Engineer: The target is an invasion associated locus B family protein, or possibly one domain of it: MIPFPHSSLIAALFAIGMLAAQSAGASSFPGGASSLVETYDDWGVVCQIQNNAPACVIRQVQTNNQTNQVVLTVEIGKAADGKFQGVLLLPLGLALAQGAQLKIDDNSIGAPLAFSTCVPQGCLVPLVLEADTITKLRAGKALNVTVSAANPAKPVTFAVSLKGFSGALNRVAELTKSS

The starting binder is a nanobody, numbered sequentially along its chain: QVQLVESGGGLVQAGGSLRLSCAASGRISSVHNIGWFRQAPGKEREIVGAIRWSDGSTYYADSVRGRVTISRDYAQNTVYLQMNSLKPEDTAVYYCAAEFWLLLLRDRPGGGYLYWGQGTQVTVSS

In silico complex, binder last:
Amino acid sequence: MIPFPHSSLIAALFAIGMLAAQSAGASSFPGGASSLVETYDDWGVVCQIQNNAPACVIRQVQTNNQTNQVVLTVEIGKAADGKFQGVLLLPLGLALAQGAQLKIDDNSIGAPLAFSTCVPQGCLVPLVLEADTITKLRAGKALNVTVSAANPAKPVTFAVSLKGFSGALNRVAELTKSS
Amino acid sequence: QVQLVESGGGLVQAGGSLRLSCAASGRISSVHNIGWFRQAPGKEREIVGAIRWSDGSTYYADSVRGRVTISRDYAQNTVYLQMNSLKPEDTAVYYCAAEFWLLLLRDRPGGGYLYWGQGTQVTVSS
Repeated sequence: MIPFPHSSLIAALFAIGMLAAQSAGASSFPGGASSLVETYDDWGVVCQIQNNAPACVIRQVQTNNQTNQVVLTVEIGKAADGKFQGVLLLPLGLALAQGAQLKIDDNSIGAPLAFSTCVPQGCLVPLVLEADTITKLRAGKALNVTVSAANPAKPVTFAVSLKGFSGALNRVAELTKSS
Repeated sequence: QVQLVESGGGLVQAGGSLRLSCAASGRISSVHNIGWFRQAPGKEREIVGAIRWSDGSTYYADSVRGRVTISRDYAQNTVYLQMNSLKPEDTAVYYCAAEFWLLLLRDRPGGGYLYWGQGTQVTVSS
């Protein structure tokens, strides 16, 4: 068992009234909170303090409405140099060698992205999103992710709604403004 | 997809200093954190500290706070662990590891650190 007592759960450490010796530069969210969750239509803003600084993502979770199983999770957060980074978590059972093709509405955005690895929760595709791609996402209706199922081999497309994407991303920028 | 290579380990006397390097290659642009871990013989691997790739913010475990500094060099895709005032109990194999998940897998043991180096030995003699 590897305990992670300091950062895994939001529940614990409202140890208030103490002169907790916070280092200079410690950050908190509105109201002094150590975490935050907000909803922007189909996107959530999820934040916590990590490495004495805010770490925020926008997140969308897609479920199969017949089984209530999660079939896609996407998280996107700030990267260096005005770019964004993120990850797609896609179901097991895909033909990984063909990668994931992304389209904003009907327009492809680059070559298929490679899968990184699979974990019990699914298979992971890292995202690096340039400024012009972000501009297109803010204007689009859906980010369509096409992969190949492994057996039988056939294309499968997941539609990621972009409703609320721009507002959620703006909120992350506000919450992580540090220079 | 991401390869990590540690270097800079060796034998050092108690009270001394040592700087470890972690050279990263591959798809490092999607890395969220680089962490330093260590494992002493017969003990479980533990975090020493971490640095967020995007903004350089750092975390240090209580056991090493005040004695270590983690920094990064964007041009060389390298992370450093500067260790000072070394003690015999700092003797371990030191690993760097990369996490590129933001919040997705934080609840699992070791967080989302899925890419690991082979390790470099640090031995602190008394």

How does it sit?

Analyst: All structures and outcomes here are computed, not measured. The binder's CDR3 lies across the target's strands, with Phe100 to Leu105 covering a largely hydrophobic surface that includes target Val57, Val87, Leu89 and Leu124. The backbone of binder Leu103 and Leu104 hydrogen-bonds to target Glu75. His32 in CDR1 and Arg52 in CDR2 both bond to target Gln50, and binder Tyr115 to target Ser116.

Engineer: Does L103F disrupt the binder's association with the target?

Analyst: No, predicted association is essentially unaffected. Like leucine, this CDR3 phenylalanine rests on target Val46, Gln48 and Val57 and keeps the backbone bond to Glu75. It adds target Cys47, while binder Arg27 loses its bond to the backbone of target Ala114. The ring seems to fit without benefit, so Leu103 stays.

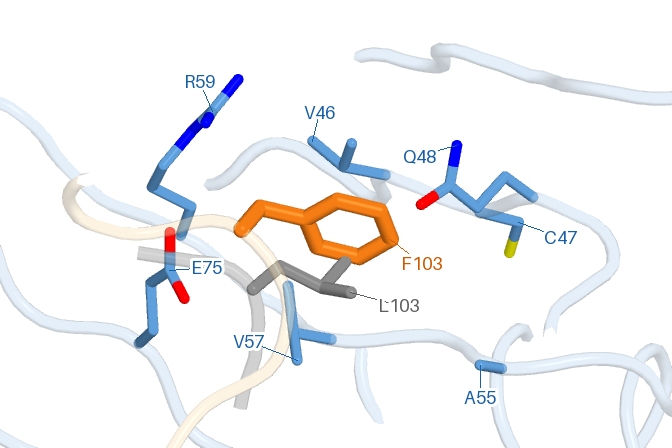
L103F near target Val46, Gln48 and Val57, with the old side chain gray, the new one orange and target residues blue. The close-ups each come from a single predicted structure, whose polar contacts are dashed; a bond that most other predictions lack is treated as absent in the text.

Engineer: Does S30I help or hurt?

Analyst: It helps, in the prediction. The CDR1 serine only grazes the target, whereas isoleucine settles against target Pro126, probably because a larger nonpolar side chain suits that ring. Binder Phe100 also gains target Leu124, though Arg27 loses its bond. This mutant becomes the working design.

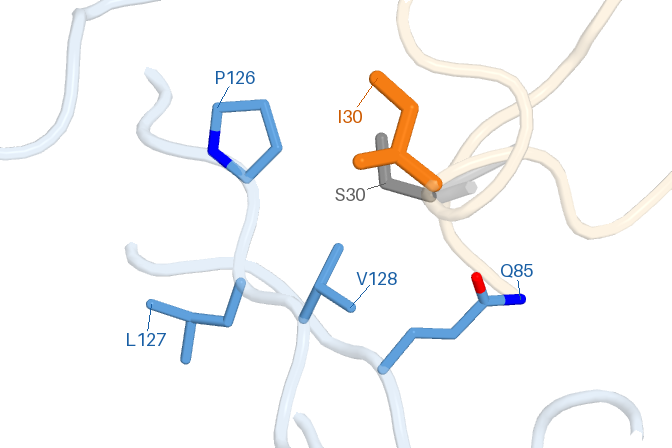
S30I with target Gln85, Pro126 and Val128.

Engineer: What happens to binding with L102F?

Analyst: Predicted binding decreases. Binder Leu102 contacts target Ala55 and Val57 and bonds through its backbone to Gln50. Phenylalanine gives all that up and meets target Leu124 instead, while binder Asn33 loses its bond to Gln50. The ring may be too bulky for leucine's place.

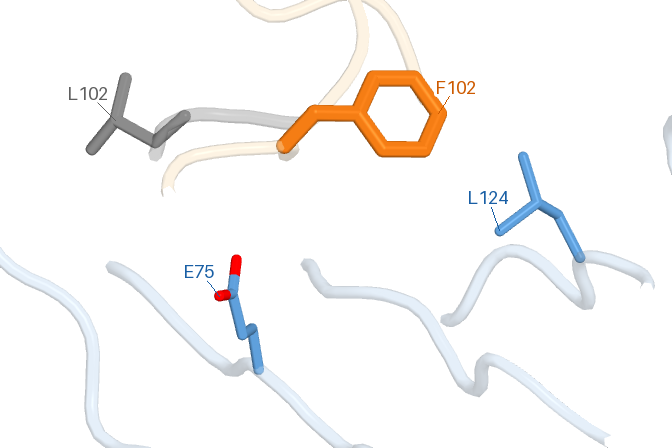
L102F with target Glu75 and Leu124, the old binder overlaid on the new pose.

Engineer: Does L102Y disrupt association?

Analyst: Yes, the model weakens it. Tyrosine stays on target Ala55 and Val57 and adds Cys56, but the backbone bond to Gln50 goes, as does the bond from binder Tyr74 to target Asp81. Both aromatics apparently disturb the backbone here, and neither is kept.

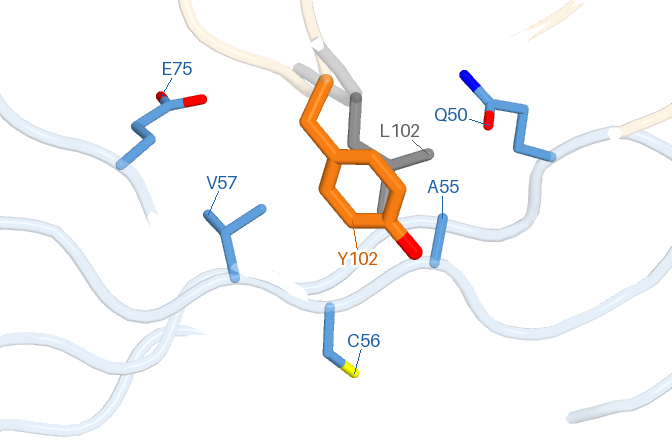
L102Y with target Gln50, Ala55, Cys56 and Val57.

Engineer: Does V31F help or hurt?

Analyst: It is predicted to hurt. Either CDR1 side chain merely brushes target Gln85, but contacts elsewhere reshuffle. Binder Trp101 trades target Leu124 for Val57, binder Leu102 trades Val57 for Val87, and Tyr74 loses its bond. The extra bulk may unsettle neighboring loops, so valine stays.

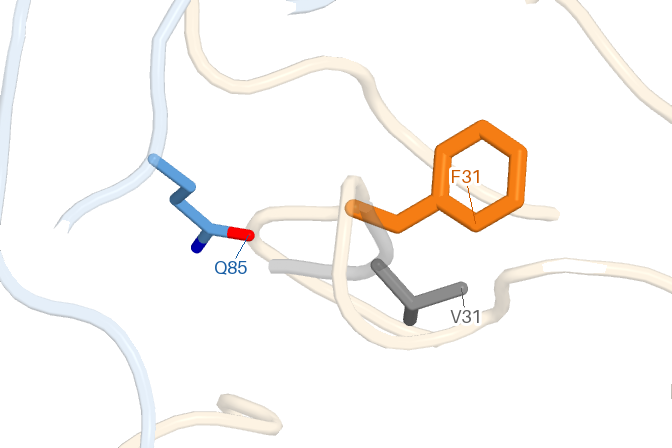
V31F beside target Gln85.

Engineer: And if I introduce L102I?

Analyst: Binding is expected to increase. Isoleucine keeps the backbone bond to target Gln50 and the contact with Val57, and exchanges Ala55 for Gly77. It is leucine's size but branches nearer the backbone, which plausibly fits this spot better. It joins the working design.

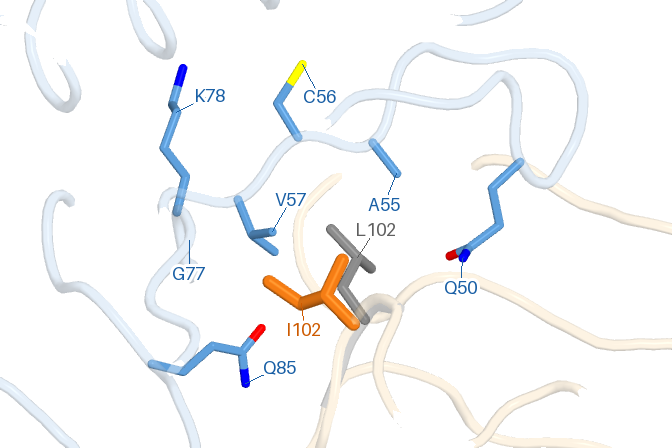
L102I with target Gln50, Ala55, Val57 and Gly77.

Engineer: Does W101L disrupt association?

Analyst: No, computed association is promoted, and the swap carries forward. The CDR3 tryptophan touches target Val87 and Leu124. Leucine keeps only Val87, which binder Leu104 loses. Those losses don't explain the gain, though a smaller side chain might ease crowding.

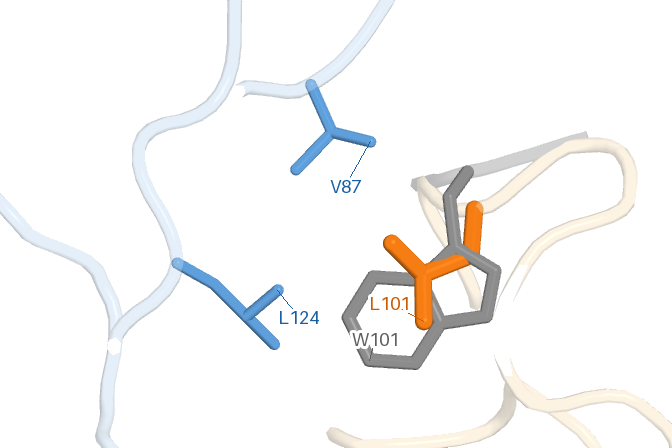
W101L with target Val87 and Leu124.

Engineer: Does L114F help or hurt?

Analyst: The prediction is that it helps. Late in CDR3, leucine hardly reaches target Thr117 and Leu124. Phenylalanine lies against both and Val119 too, so its broad ring probably covers nonpolar surface that leucine leaves open. The working design takes it up.

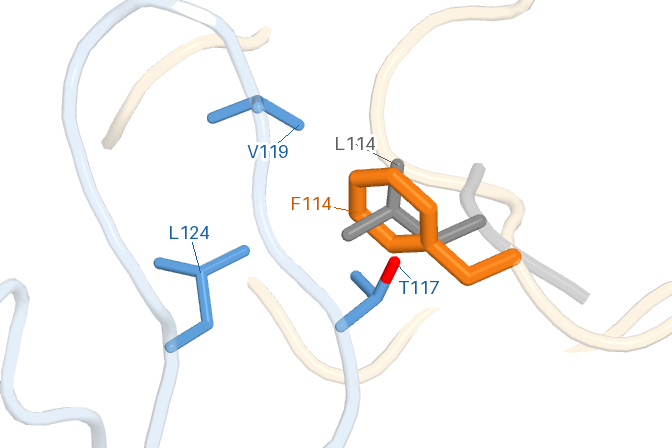
L114F with target Thr117, Val119 and Leu124.

Engineer: What happens with R106S?

Analyst: Predicted binding stays about the same. By now this CDR3 arginine only skims target Gln50, and serine only skims Gln48. Neither appears to contribute much, and Arg106 remains.

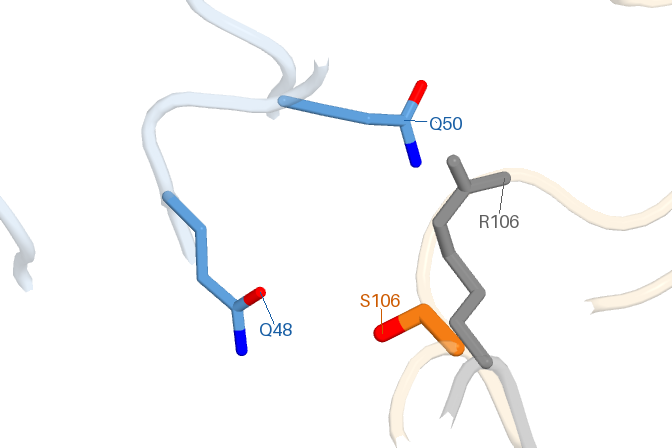
R106S with target Gln48 and Gln50.

Engineer: Does Y115L disrupt association?

Analyst: Yes, severely, in the model. Binder Tyr115 hydrogen-bonds to target Ser116, while leucine has no polar group on its side chain and finds no lasting contact. Binder Leu101 and Ile102 rearrange, and Ile30 loses its backbone bond to target Gln85. The tyrosine, which stays, may steady the wider interface.

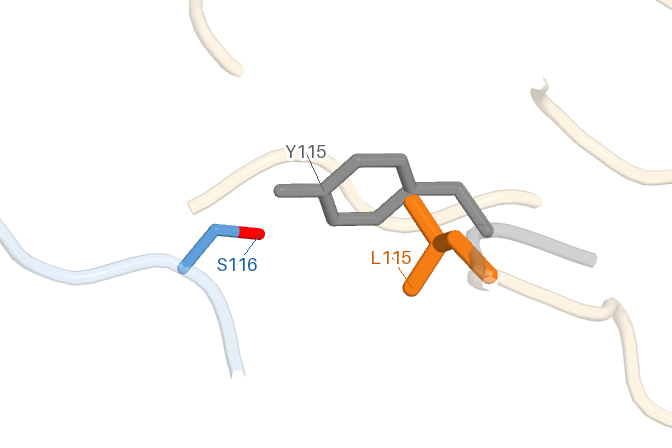
Y115L beside target Ser116.

Engineer: Does R52N help or hurt?

Analyst: It is predicted to hurt badly. The CDR2 arginine bonds to the backbone of target Gln50 and Pro54. Asparagine, probably too short, holds nothing consistently. The binder shifts, His32 loses target Gln50, and Ile30 loses target Gln85 and Val128. Arginine stays.

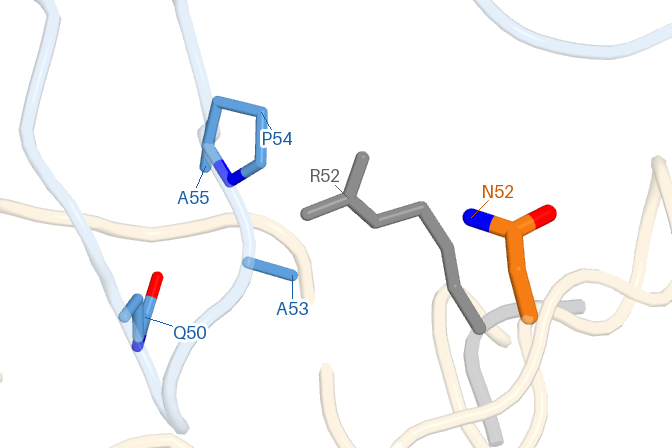
R52N with target Gln50, Ala53, Pro54 and Ala55.

Engineer: What does H32L do to binding?

Analyst: Expected binding falls sharply. Binder His32 hydrogen-bonds to target Gln50, which a leucine side chain cannot do. The mutant has no reliable placement, so blaming that bond is an inference. Histidine stays.

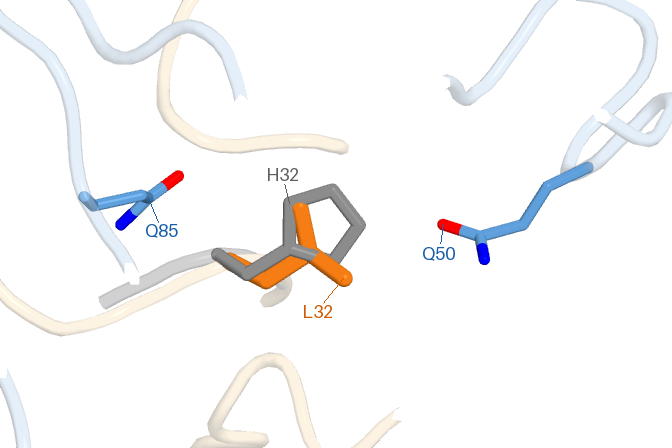
H32L with target Gln50 and Gln85, overlaid on the earlier design's pose.

Engineer: Does V31Y disrupt association?

Analyst: Yes, predicted association suffers greatly. Binder Val31 now bonds through its backbone to target Gln85, and with tyrosine the model finds no convincing arrangement. Together with V31F, this suggests little room for a ring, and valine is retained.

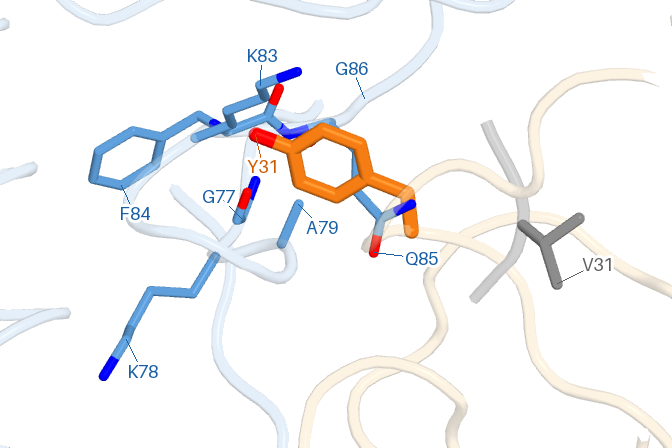
V31Y near target Gly77, Ala79 and Gln85, overlaid on the earlier design's pose.

Engineer: Does S54P help or hurt?

Analyst: It hurts a great deal in the prediction. The CDR2 serine nestles against target Ala79 and Ala80, and proline keeps only Ala79. The binder moves, losing both Arg52 bonds and the Ile30 bond to target Gln85. Proline's rigid ring may distort the loop, so serine stays.

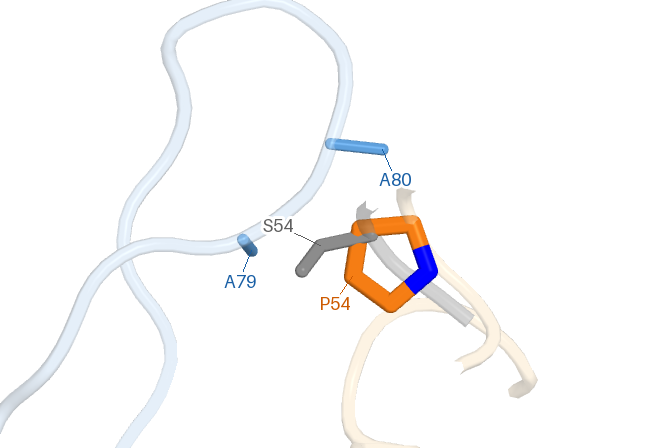
S54P with target Ala79 and Ala80.

Engineer: Suppose I introduce S57N?

Analyst: Computed binding barely changes. Both CDR2 residues make only glancing contact around target Asn51 and Ala53. Binder His32 gains a bond to target Gln85 while Arg52 loses its bond to Gln50, perhaps an even trade. The working design is unchanged.

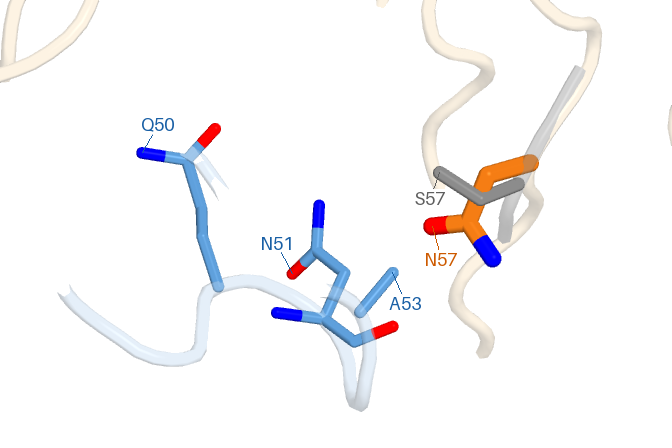
S57N with target Gln50, Asn51 and Ala53.

Engineer: Does Y115P disrupt association?

Analyst: Yes, it is modelled as weaker. Like leucine, proline loses the bond to target Ser116 and makes no stable contact. Neighboring binder Phe114 also comes off target Val119 and Leu124, possibly because proline constrains the backbone. Tyrosine is kept.

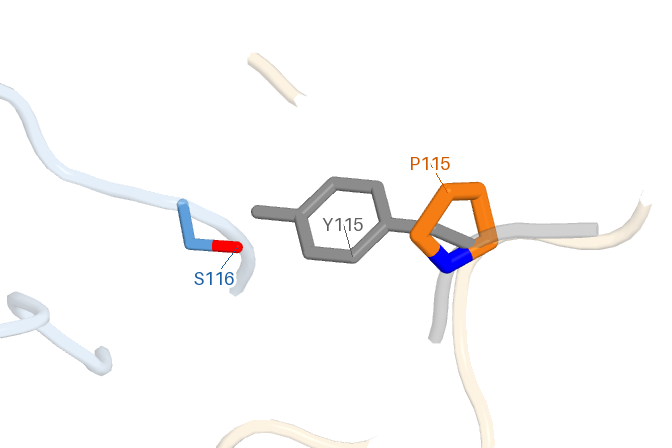
Y115P beside target Ser116.

Engineer: Does S54W help or hurt?

Analyst: It is expected to hurt severely. Serine's contacts with target Ala79 and Ala80 give way to a complex with no trustworthy placement. Tryptophan is probably too large here, and the swap is dropped.

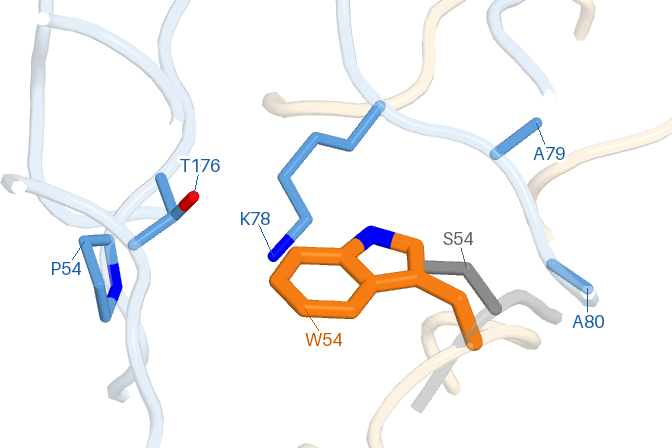
S54W near target Pro54, Ala79 and Ala80, overlaid on the earlier design's pose.

Engineer: Which design comes out best?

Analyst: The one carrying S30I+L102I+W101L+L114F, with a confidently modelled interface and far better predicted binding than the start: QVQLVESGGGLVQAGGSLRLSCAASGRISIVHNIGWFRQAPGKEREIVGAIRWSDGSTYYADSVRGRVTISRDYAQNTVYLQMNSLKPEDTAVYYCAAEFLILLLRDRPGGGYFYWGQGTQVTVSS

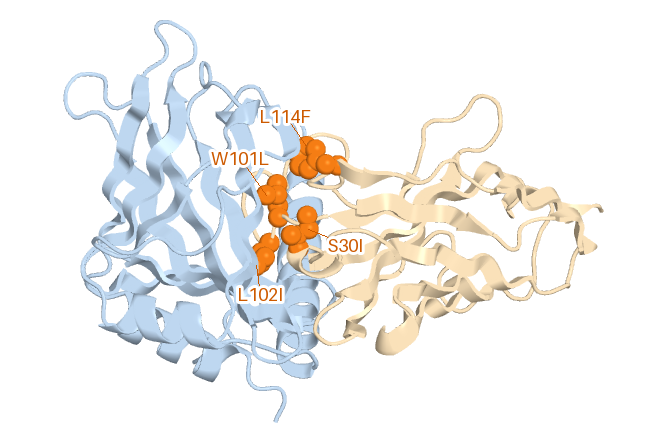
The final complex, with the target pale blue, the binder pale orange and the changed side chains as orange spheres.

Engineer: So what does this target want from a binder?

Analyst: The predictions favor a hydrophobic CDR3 across its strands, with each side chain sized to its site. That means leucine at binder 101 on target Val87, isoleucine at 102 on Val57 and Gly77, and phenylalanine at 114 on Thr117, Val119 and Leu124. Leucine or phenylalanine serves at 103, whose backbone joins that of 104 in bonding to target Glu75. In CDR1, isoleucine at 30 suits target Pro126.

They also favor keeping the polar anchors: binder His32 to target Gln50, Arg52 to the backbone of target Gln50 and Pro54, and Tyr115 to target Ser116. Binder positions 57 and 106 tolerate the polar swaps tried. The predictions argue against aromatics at 31 or 102, proline or tryptophan at 54, and replacing those anchors with side chains that cannot make or reach their hydrogen bonds.